# Editing a minibinder against a bacterial leucine-rich repeat protein

The target is a bacterial leucine-rich repeat domain-containing protein.

Target sequence: MKKLSNFYQISQISEELKDRLRKLRLIKLSDGRFDVLGDVDFSLLDLRSLLEIPIRIRRVTGNFSCRDNQLTSLNGAPEQVDGSFYCYNNNLTTLEGAPERVYRDFDCGYNQLISLNGAPKFVGGDFYCCYNQLTSLKGAPKYVGGNFRCYSNQLTTLEGAPERVDGNFYCFNNQLTSLEGAPKYVGGNFDCSPNPKHFTEEEVRKLVDVKGKVIV

Starting minibinder: MIKLRAPESDLKKVLKAVLDYFGDDDPDNIEFLGYRPLLEPNKYIRDYAYRSPDGKRTPIEILLRRRR

Predicted structure:
Amino acid sequence: MKKLSNFYQISQISEELKDRLRKLRLIKLSDGRFDVLGDVDFSLLDLRSLLEIPIRIRRVTGNFSCRDNQLTSLNGAPEQVDGSFYCYNNNLTTLEGAPERVYRDFDCGYNQLISLNGAPKFVGGDFYCCYNQLTSLKGAPKYVGGNFRCYSNQLTTLEGAPERVDGNFYCFNNQLTSLEGAPKYVGGNFDCSPNPKHFTEEEVRKLVDVKGKVIV
Amino acid sequence: MIKLRAPESDLKKVLKAVLDYFGDDDPDNIEFLGYRPLLEPNKYIRDYAYRSPDGKRTPIEILLRRRR
């Protein structure tokens, strides 16, 4: 009975996942969760959920990747990633479970998102959400330290966009008829061309403090 | 959308081939949008977009491999 149930539990995780887990430098926490020193690579494992991983991770000091799986949410992801977080090429319909803090890049491109609900509250680097079905940017962090790329979506406005983007802001190949909700500050280029409406540089600069080029 | 893979040393050739594919000889019609590092330290993605004369924009993703 106990031996059989242990066998089923072990046989339910792939040899490839076991190999990835063996490489982790783990620090066990008092609550039973783990911190990982270095990178975590859970890419290309045919995962449907991060809850299939038999440990719970609080913090990763390097990069965390769960790209190229079949995830529908990010439940089971770490709370904090000191590096970049890669979840592109999944079946995400929500960012629920995403880390609260990602100190470098956050890449959720090539999913089925309709909004950014559940996104990290802090992204220190680039935020990449291209190739989704976004109709709204609601859920985006208020501040993005790098580029914000939301091109190739279904946006009609920029509602929910970050208030401040220190890099470039790319919103081309959407369905924009209004720039309502645009960031107040863009430290690089503002690129909204093409969209159904042909915006003018004057229209953009009246709404957005753009330090770089305006591409219309 | 265009997705390509190439050695980093071939980047200029790949961008030229992209222009040739569109029947265009103006490299200014391909804009660099940024890059995305990968966990593998010798691989990364460069993101571009081609703008056609009618204003249509085609994103281009090139996965590059650098030699160590």

All structures and binding outcomes here are computed, and none has been measured.

## Design 1: F32M + L39F

With F32M + L39F, predicted affinity decreases sharply from the starting design, which remains the running best. Binder Phe32, on strand 2, only grazes target Tyr170, while the loop residue Leu39 rests against target Asp39, Asp41 and Asn63. The variant cannot be placed reliably on the target, so its new contacts are unknown. A rigid ring may fit that polar patch poorly, but either edit could be responsible.

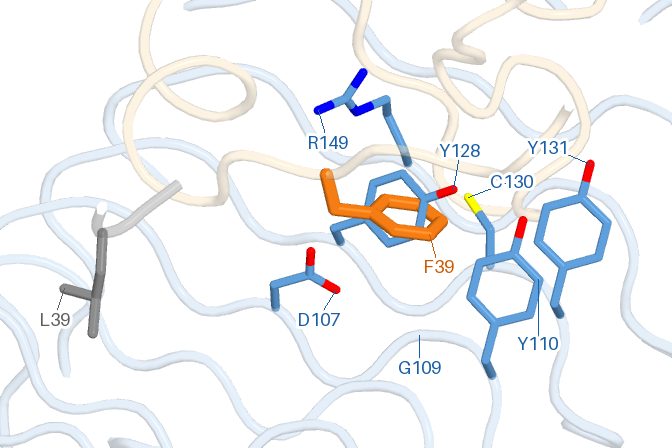
L39F overlaid on the starting pose, with target Tyr110, Tyr128, Tyr131 and Arg149; the old side chain is gray, the new one orange and the target's residues blue. Throughout, dashed lines are the polar contacts of just the one model drawn; only those that persist from model to model count as bonds in the text.

## Design 2: R51T + R57Y

R51T + R57Y scores far below the running best and is dropped. Binder Arg51, on strand 3, hydrogen-bonds to target Ser193. Arg57, on strand 4, lies against target Phe172 and Pro194, forms a salt bridge with Asp191, and makes hydrogen bonds involving the backbone with Asn173 and Ser193. No dependable complex emerges for the variant. Losing both long, positive side chains plausibly undoes this polar network, though their shares cannot be separated.

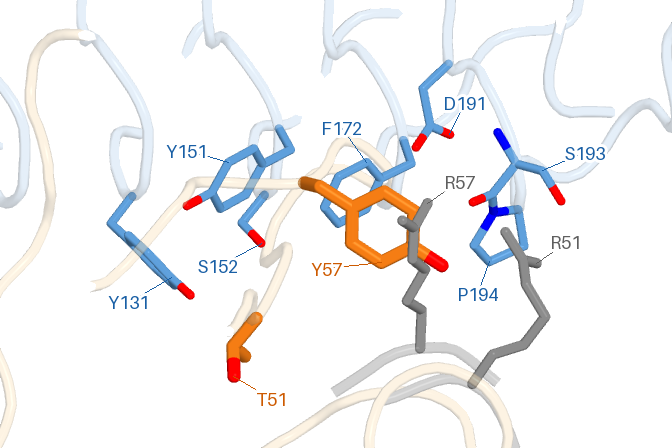
R51T and R57Y overlaid on the starting pose, with target Phe172, Asp191, Ser193 and Pro194.

## Design 3: R36L

The R36L variant is expected to be a much weaker binder, so Arg36 stays. This strand 2 residue forms a salt bridge with target Asp107 and leans on Tyr128, although it also sits near the like charge of target Arg149. With leucine, the binding position becomes uncertain. Leucine is shorter and cannot pair with an aspartate, which suggests that arginine's reach and salt bridge outweigh any repulsion.

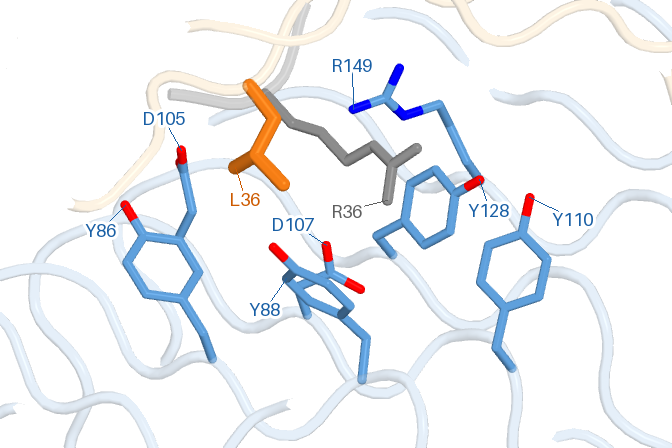
R36L overlaid on the starting pose, with target Asp107, Tyr128 and Arg149.

## Design 4: R57K

R57K leaves predicted affinity about the same, and the running best is unchanged. Binder Lys57 reproduces the arginine's contacts with target Phe172 and Pro194, its salt bridge with Asp191, and its hydrogen bonds with Asn173 and Ser193. Both residues carry a positive charge on a long, flexible stem, which seems to be what this site needs.

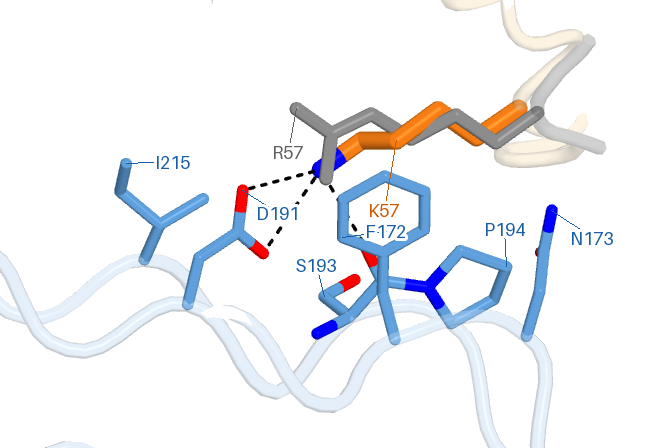
R57K with target Phe172, Asn173, Asp191, Ser193 and Pro194.

## Design 5: L33M + R57Y

L33M + R57Y brings a large decrease in predicted affinity and is set aside. Binder Leu33, on strand 2, nestles among target Tyr151, Tyr170 and Phe172, and its backbone hydrogen-bonds to Tyr170. The variant's placement is unreliable. Methionine keeps the hydrophobic character, whereas Tyr57 gives up the charge that pairs with target Asp191. R57Y also appears in design 2, making it a suspect, but neither design isolates it.

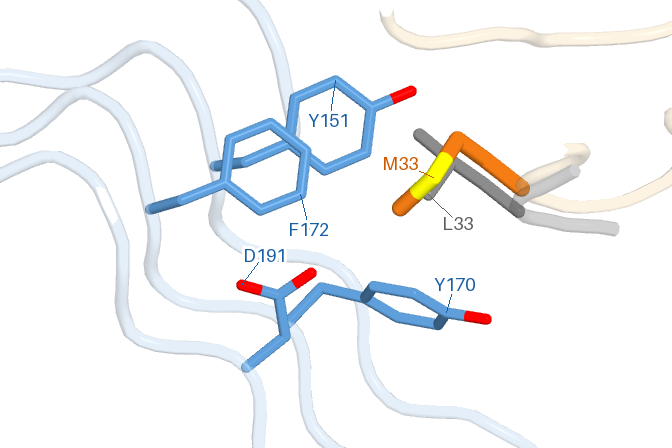
L33M with target Tyr151, Tyr170, Phe172 and Asp191.

## Design 6: M1Y + K3Y

M1Y + K3Y scores about level with the running best and is not adopted. At the binder's N-terminus, Tyr1 touches target Tyr110 and Tyr131 just as Met1 does. On strand 1, Lys3 lies against target Tyr110, but Tyr3 finds no lasting partner. The lysine contact may matter little, or the two edits may offset each other.

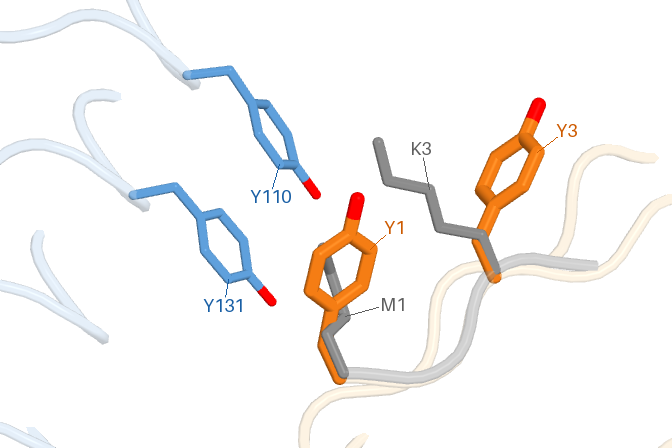
M1Y and K3Y with target Tyr110 and Tyr131.

## Design 7: L39Y + R57A

Combining L39Y + R57A gives what is expected to be a far weaker binder, and neither edit is kept. No trustworthy bound arrangement is found. Binder Ala57 can neither pair with target Asp191 nor cover Phe172 and Pro194 as arginine does. Tyr39 brings a bulky ring to the patch around target Asp41 and Asn63, echoing design 1. Either change could account for the loss.

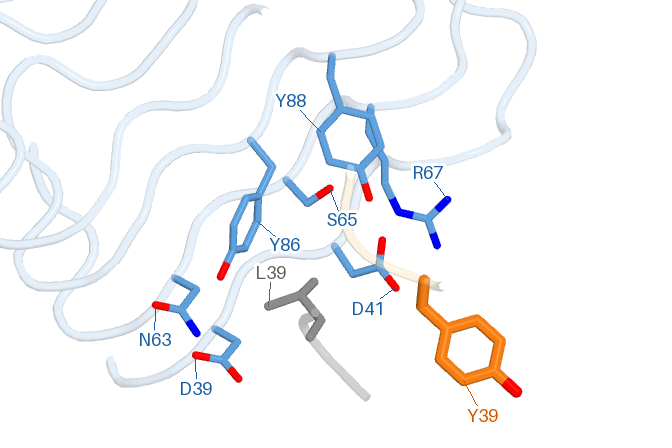
L39Y overlaid on the starting pose, with target Asp39, Asp41, Asn63, Ser65 and Tyr86.

## Design 8: L39M

Predicted affinity increases with L39M, and this design becomes the running best. Binder Met39 keeps leucine's contacts with target Asp39, Asp41 and Asn63, and also reaches Ser65 and Tyr86. Methionine is longer, unbranched and flexible, so it probably follows this surface more closely. That reading also fits the earlier aromatic variants, although both carry a second edit.

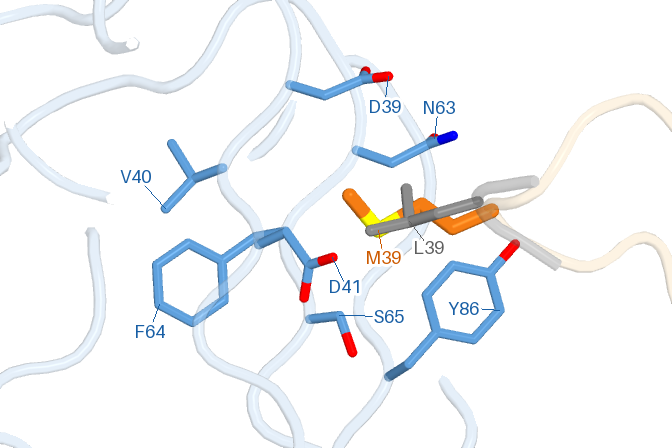
L39M with target Asp39, Asp41, Asn63, Ser65 and Tyr86.

## Design 9: K3W + P59Y

K3W + P59Y falls far below the running best in the predictions and is discarded. Binder Lys3 contacts target Tyr110, and Pro59, on strand 4, sits against target Tyr131 and Tyr151. The variant has no well-defined position on the target. Large rings might crowd these tyrosines, and replacing proline could alter the strand's shape, but the cause is unresolved.

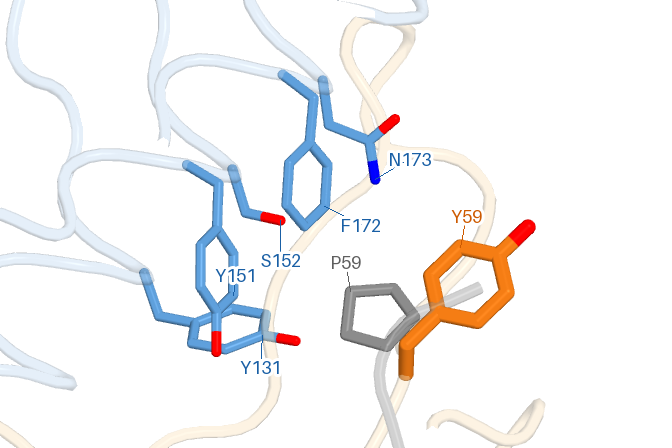
P59Y overlaid on the running best's pose, with target Tyr131, Tyr151 and Phe172.

## Design 10: P37G + R57K

P37G + R57K is expected to be a stronger binder, and both edits join L39M in the running best. The backbone of binder Pro37, in a loop, hydrogen-bonds to target Tyr86, whereas Gly37 only brushes that residue. Lys57 retains the arginine's interactions, including the salt bridge with target Asp191, and now also presses against Ser193.

Glycine may let the loop settle differently around Met39. R57K alone is neutral in design 4, but that design lacks Met39, so the gain is best assigned to the pair.

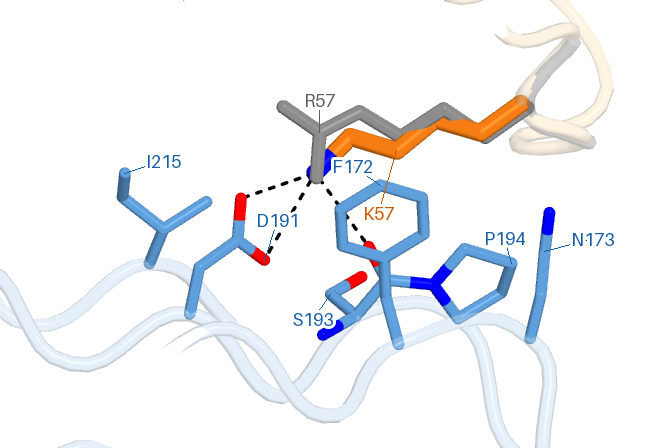
R57K with target Phe172, Asn173, Asp191, Ser193 and Pro194.

## Design 11: P59V

P59V causes a steep decrease in predicted affinity, and the running best keeps Pro59. The proline rests against target Tyr131 and Tyr151, while the valine variant yields no reliable complex. Valine is similarly small and nonpolar, so the contacts offer little explanation. Losing proline's backbone constraint may matter in this particular sequence.

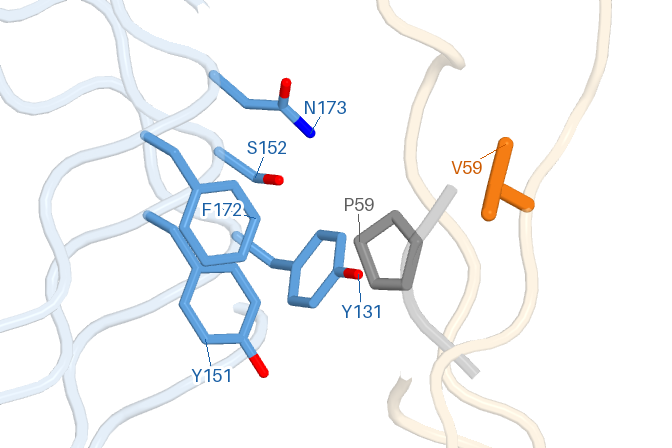
P59V overlaid on the running best's pose, with target Tyr131, Tyr151 and Phe172.

## Design 12: L33N + E61D

The L33N + E61D variant scores far below the running best and is not carried forward. Its placement is uncertain. Binder Asn33 puts a polar amide where leucine meets target Tyr151, Tyr170 and Phe172. On strand 4, Glu61 touches and hydrogen-bonds to target Tyr110, which the shorter aspartate may not reach. Both are plausible costs.

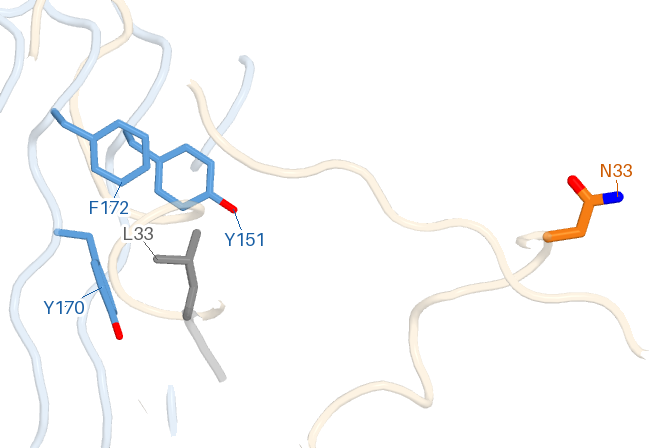
L33N overlaid on the running best's pose, with target Tyr151, Tyr170 and Phe172.

## Design 13: F32L + L33I

F32L + L33I is expected to be a weaker binder, so the running best stands. Binder Leu32 loses phenylalanine's faint contact with target Tyr170. Ile33 still meets target Tyr151, Tyr170 and Phe172, but the backbone hydrogen bond to Tyr170 disappears. Isoleucine branches closer to the backbone and may shift the strand, although the neighboring edit could do so too.

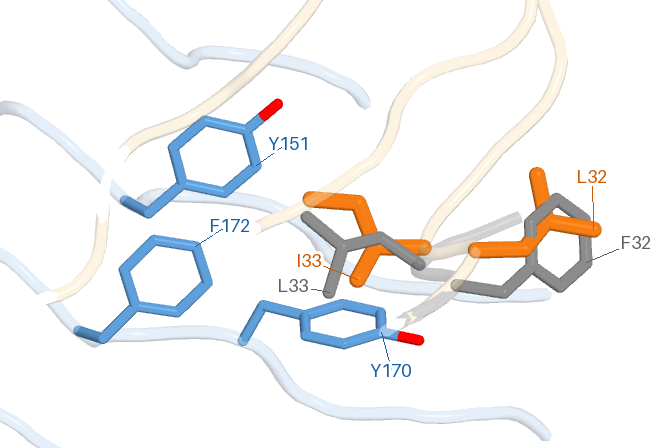
F32L and L33I with target Tyr151, Tyr170 and Phe172.

## Design 14: K3H + K57H

Under K3H + K57H, predicted affinity decreases greatly, and both lysines stay. The modelled complex is too uncertain to show new contacts. Histidine is shorter than lysine and mostly uncharged at neutral pH, so binder His57 probably cannot sustain the salt bridge with target Asp191. His3 may also disturb the contact with target Tyr110, and its part cannot be excluded.

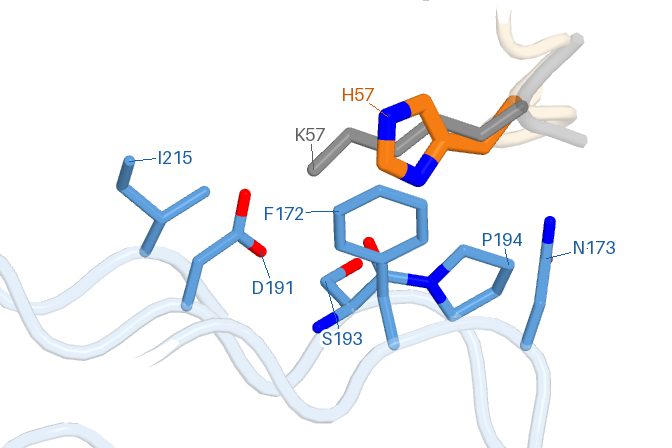
K57H with target Phe172, Asn173, Asp191, Ser193 and Pro194.

## Design 15: D20E + P59V

D20E + P59V scores above the running best and replaces it. Binder position 20, in helix 1, has no persistent target contact as either aspartate or glutamate. Val59 keeps proline's contact with target Tyr151 and exchanges Tyr131 for Phe172, a reasonable setting for a compact hydrophobic side chain.

P59V alone fares very poorly on the same background in design 11, so D20E changes its outcome, and the contacts do not explain how. Glutamate favors helices more than aspartate and might steady the fold, but D20E is never tried alone.

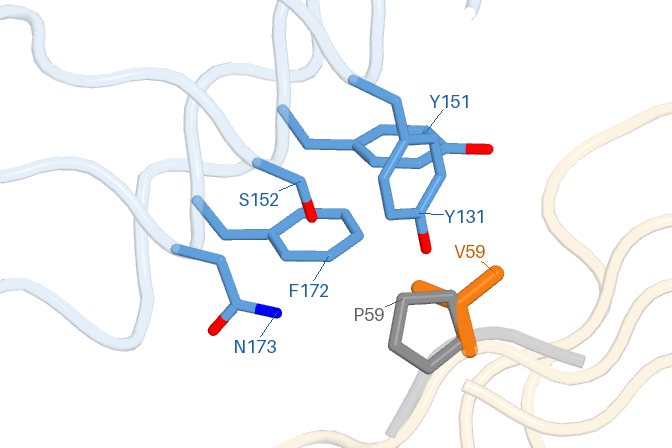
P59V with target Tyr131, Tyr151 and Phe172.

## The overall best design

Design 15 is the overall best, carrying D20E + P37G + L39M + R57K + P59V. It is expected to be a much stronger binder than the start, and its interface is modelled with confidence.

Final sequence: MIKLRAPESDLKKVLKAVLEYFGDDDPDNIEFLGYRGLMEPNKYIRDYAYRSPDGKKTVIEILLRRRR

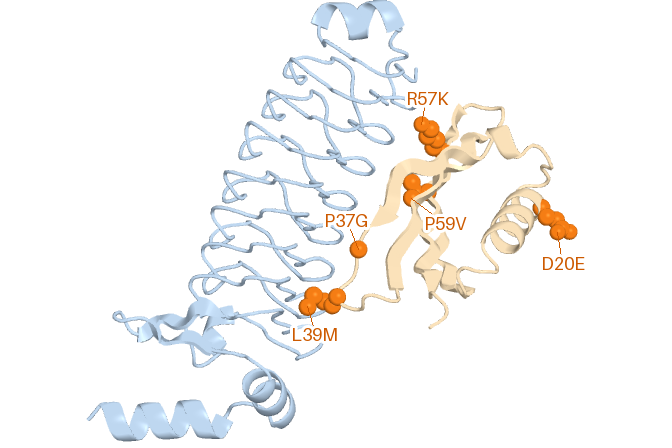
The whole final complex, with the target pale blue, the binder pale orange and the side chains that differ from the start as orange spheres.

## What this target wants from a binder

The predictions favor long, positive side chains facing the target's aspartates: binder Arg36 for Asp107, and lysine or arginine at 57 for Asp191 and the neighboring Phe172 and Pro194. Binder Asp47 supplies the opposite pairing with target Arg149, which also hydrogen-bonds to the backbone of binder Tyr35, though neither binder position is varied.

Against the target's aromatic residues, the predictions favor modest hydrophobic side chains. Binder Leu33 fits among Tyr151, Tyr170 and Phe172 while keeping its backbone hydrogen bond. Position 59 takes proline, or valine when Glu20 is present. Binder Met1, Lys3 and Glu61 cover target Tyr110. At binder position 39, flexible methionine is preferred to leucine and spans the target from Asp39 to Tyr86, with Gly37 nearby in the best design.

The predictions argue against losing the charge at binder position 36 or 57, placing rings at 39 or 59, and replacing Leu33. Of these warnings, only the one for Arg36 rests on a single edit, and the rest come from paired changes.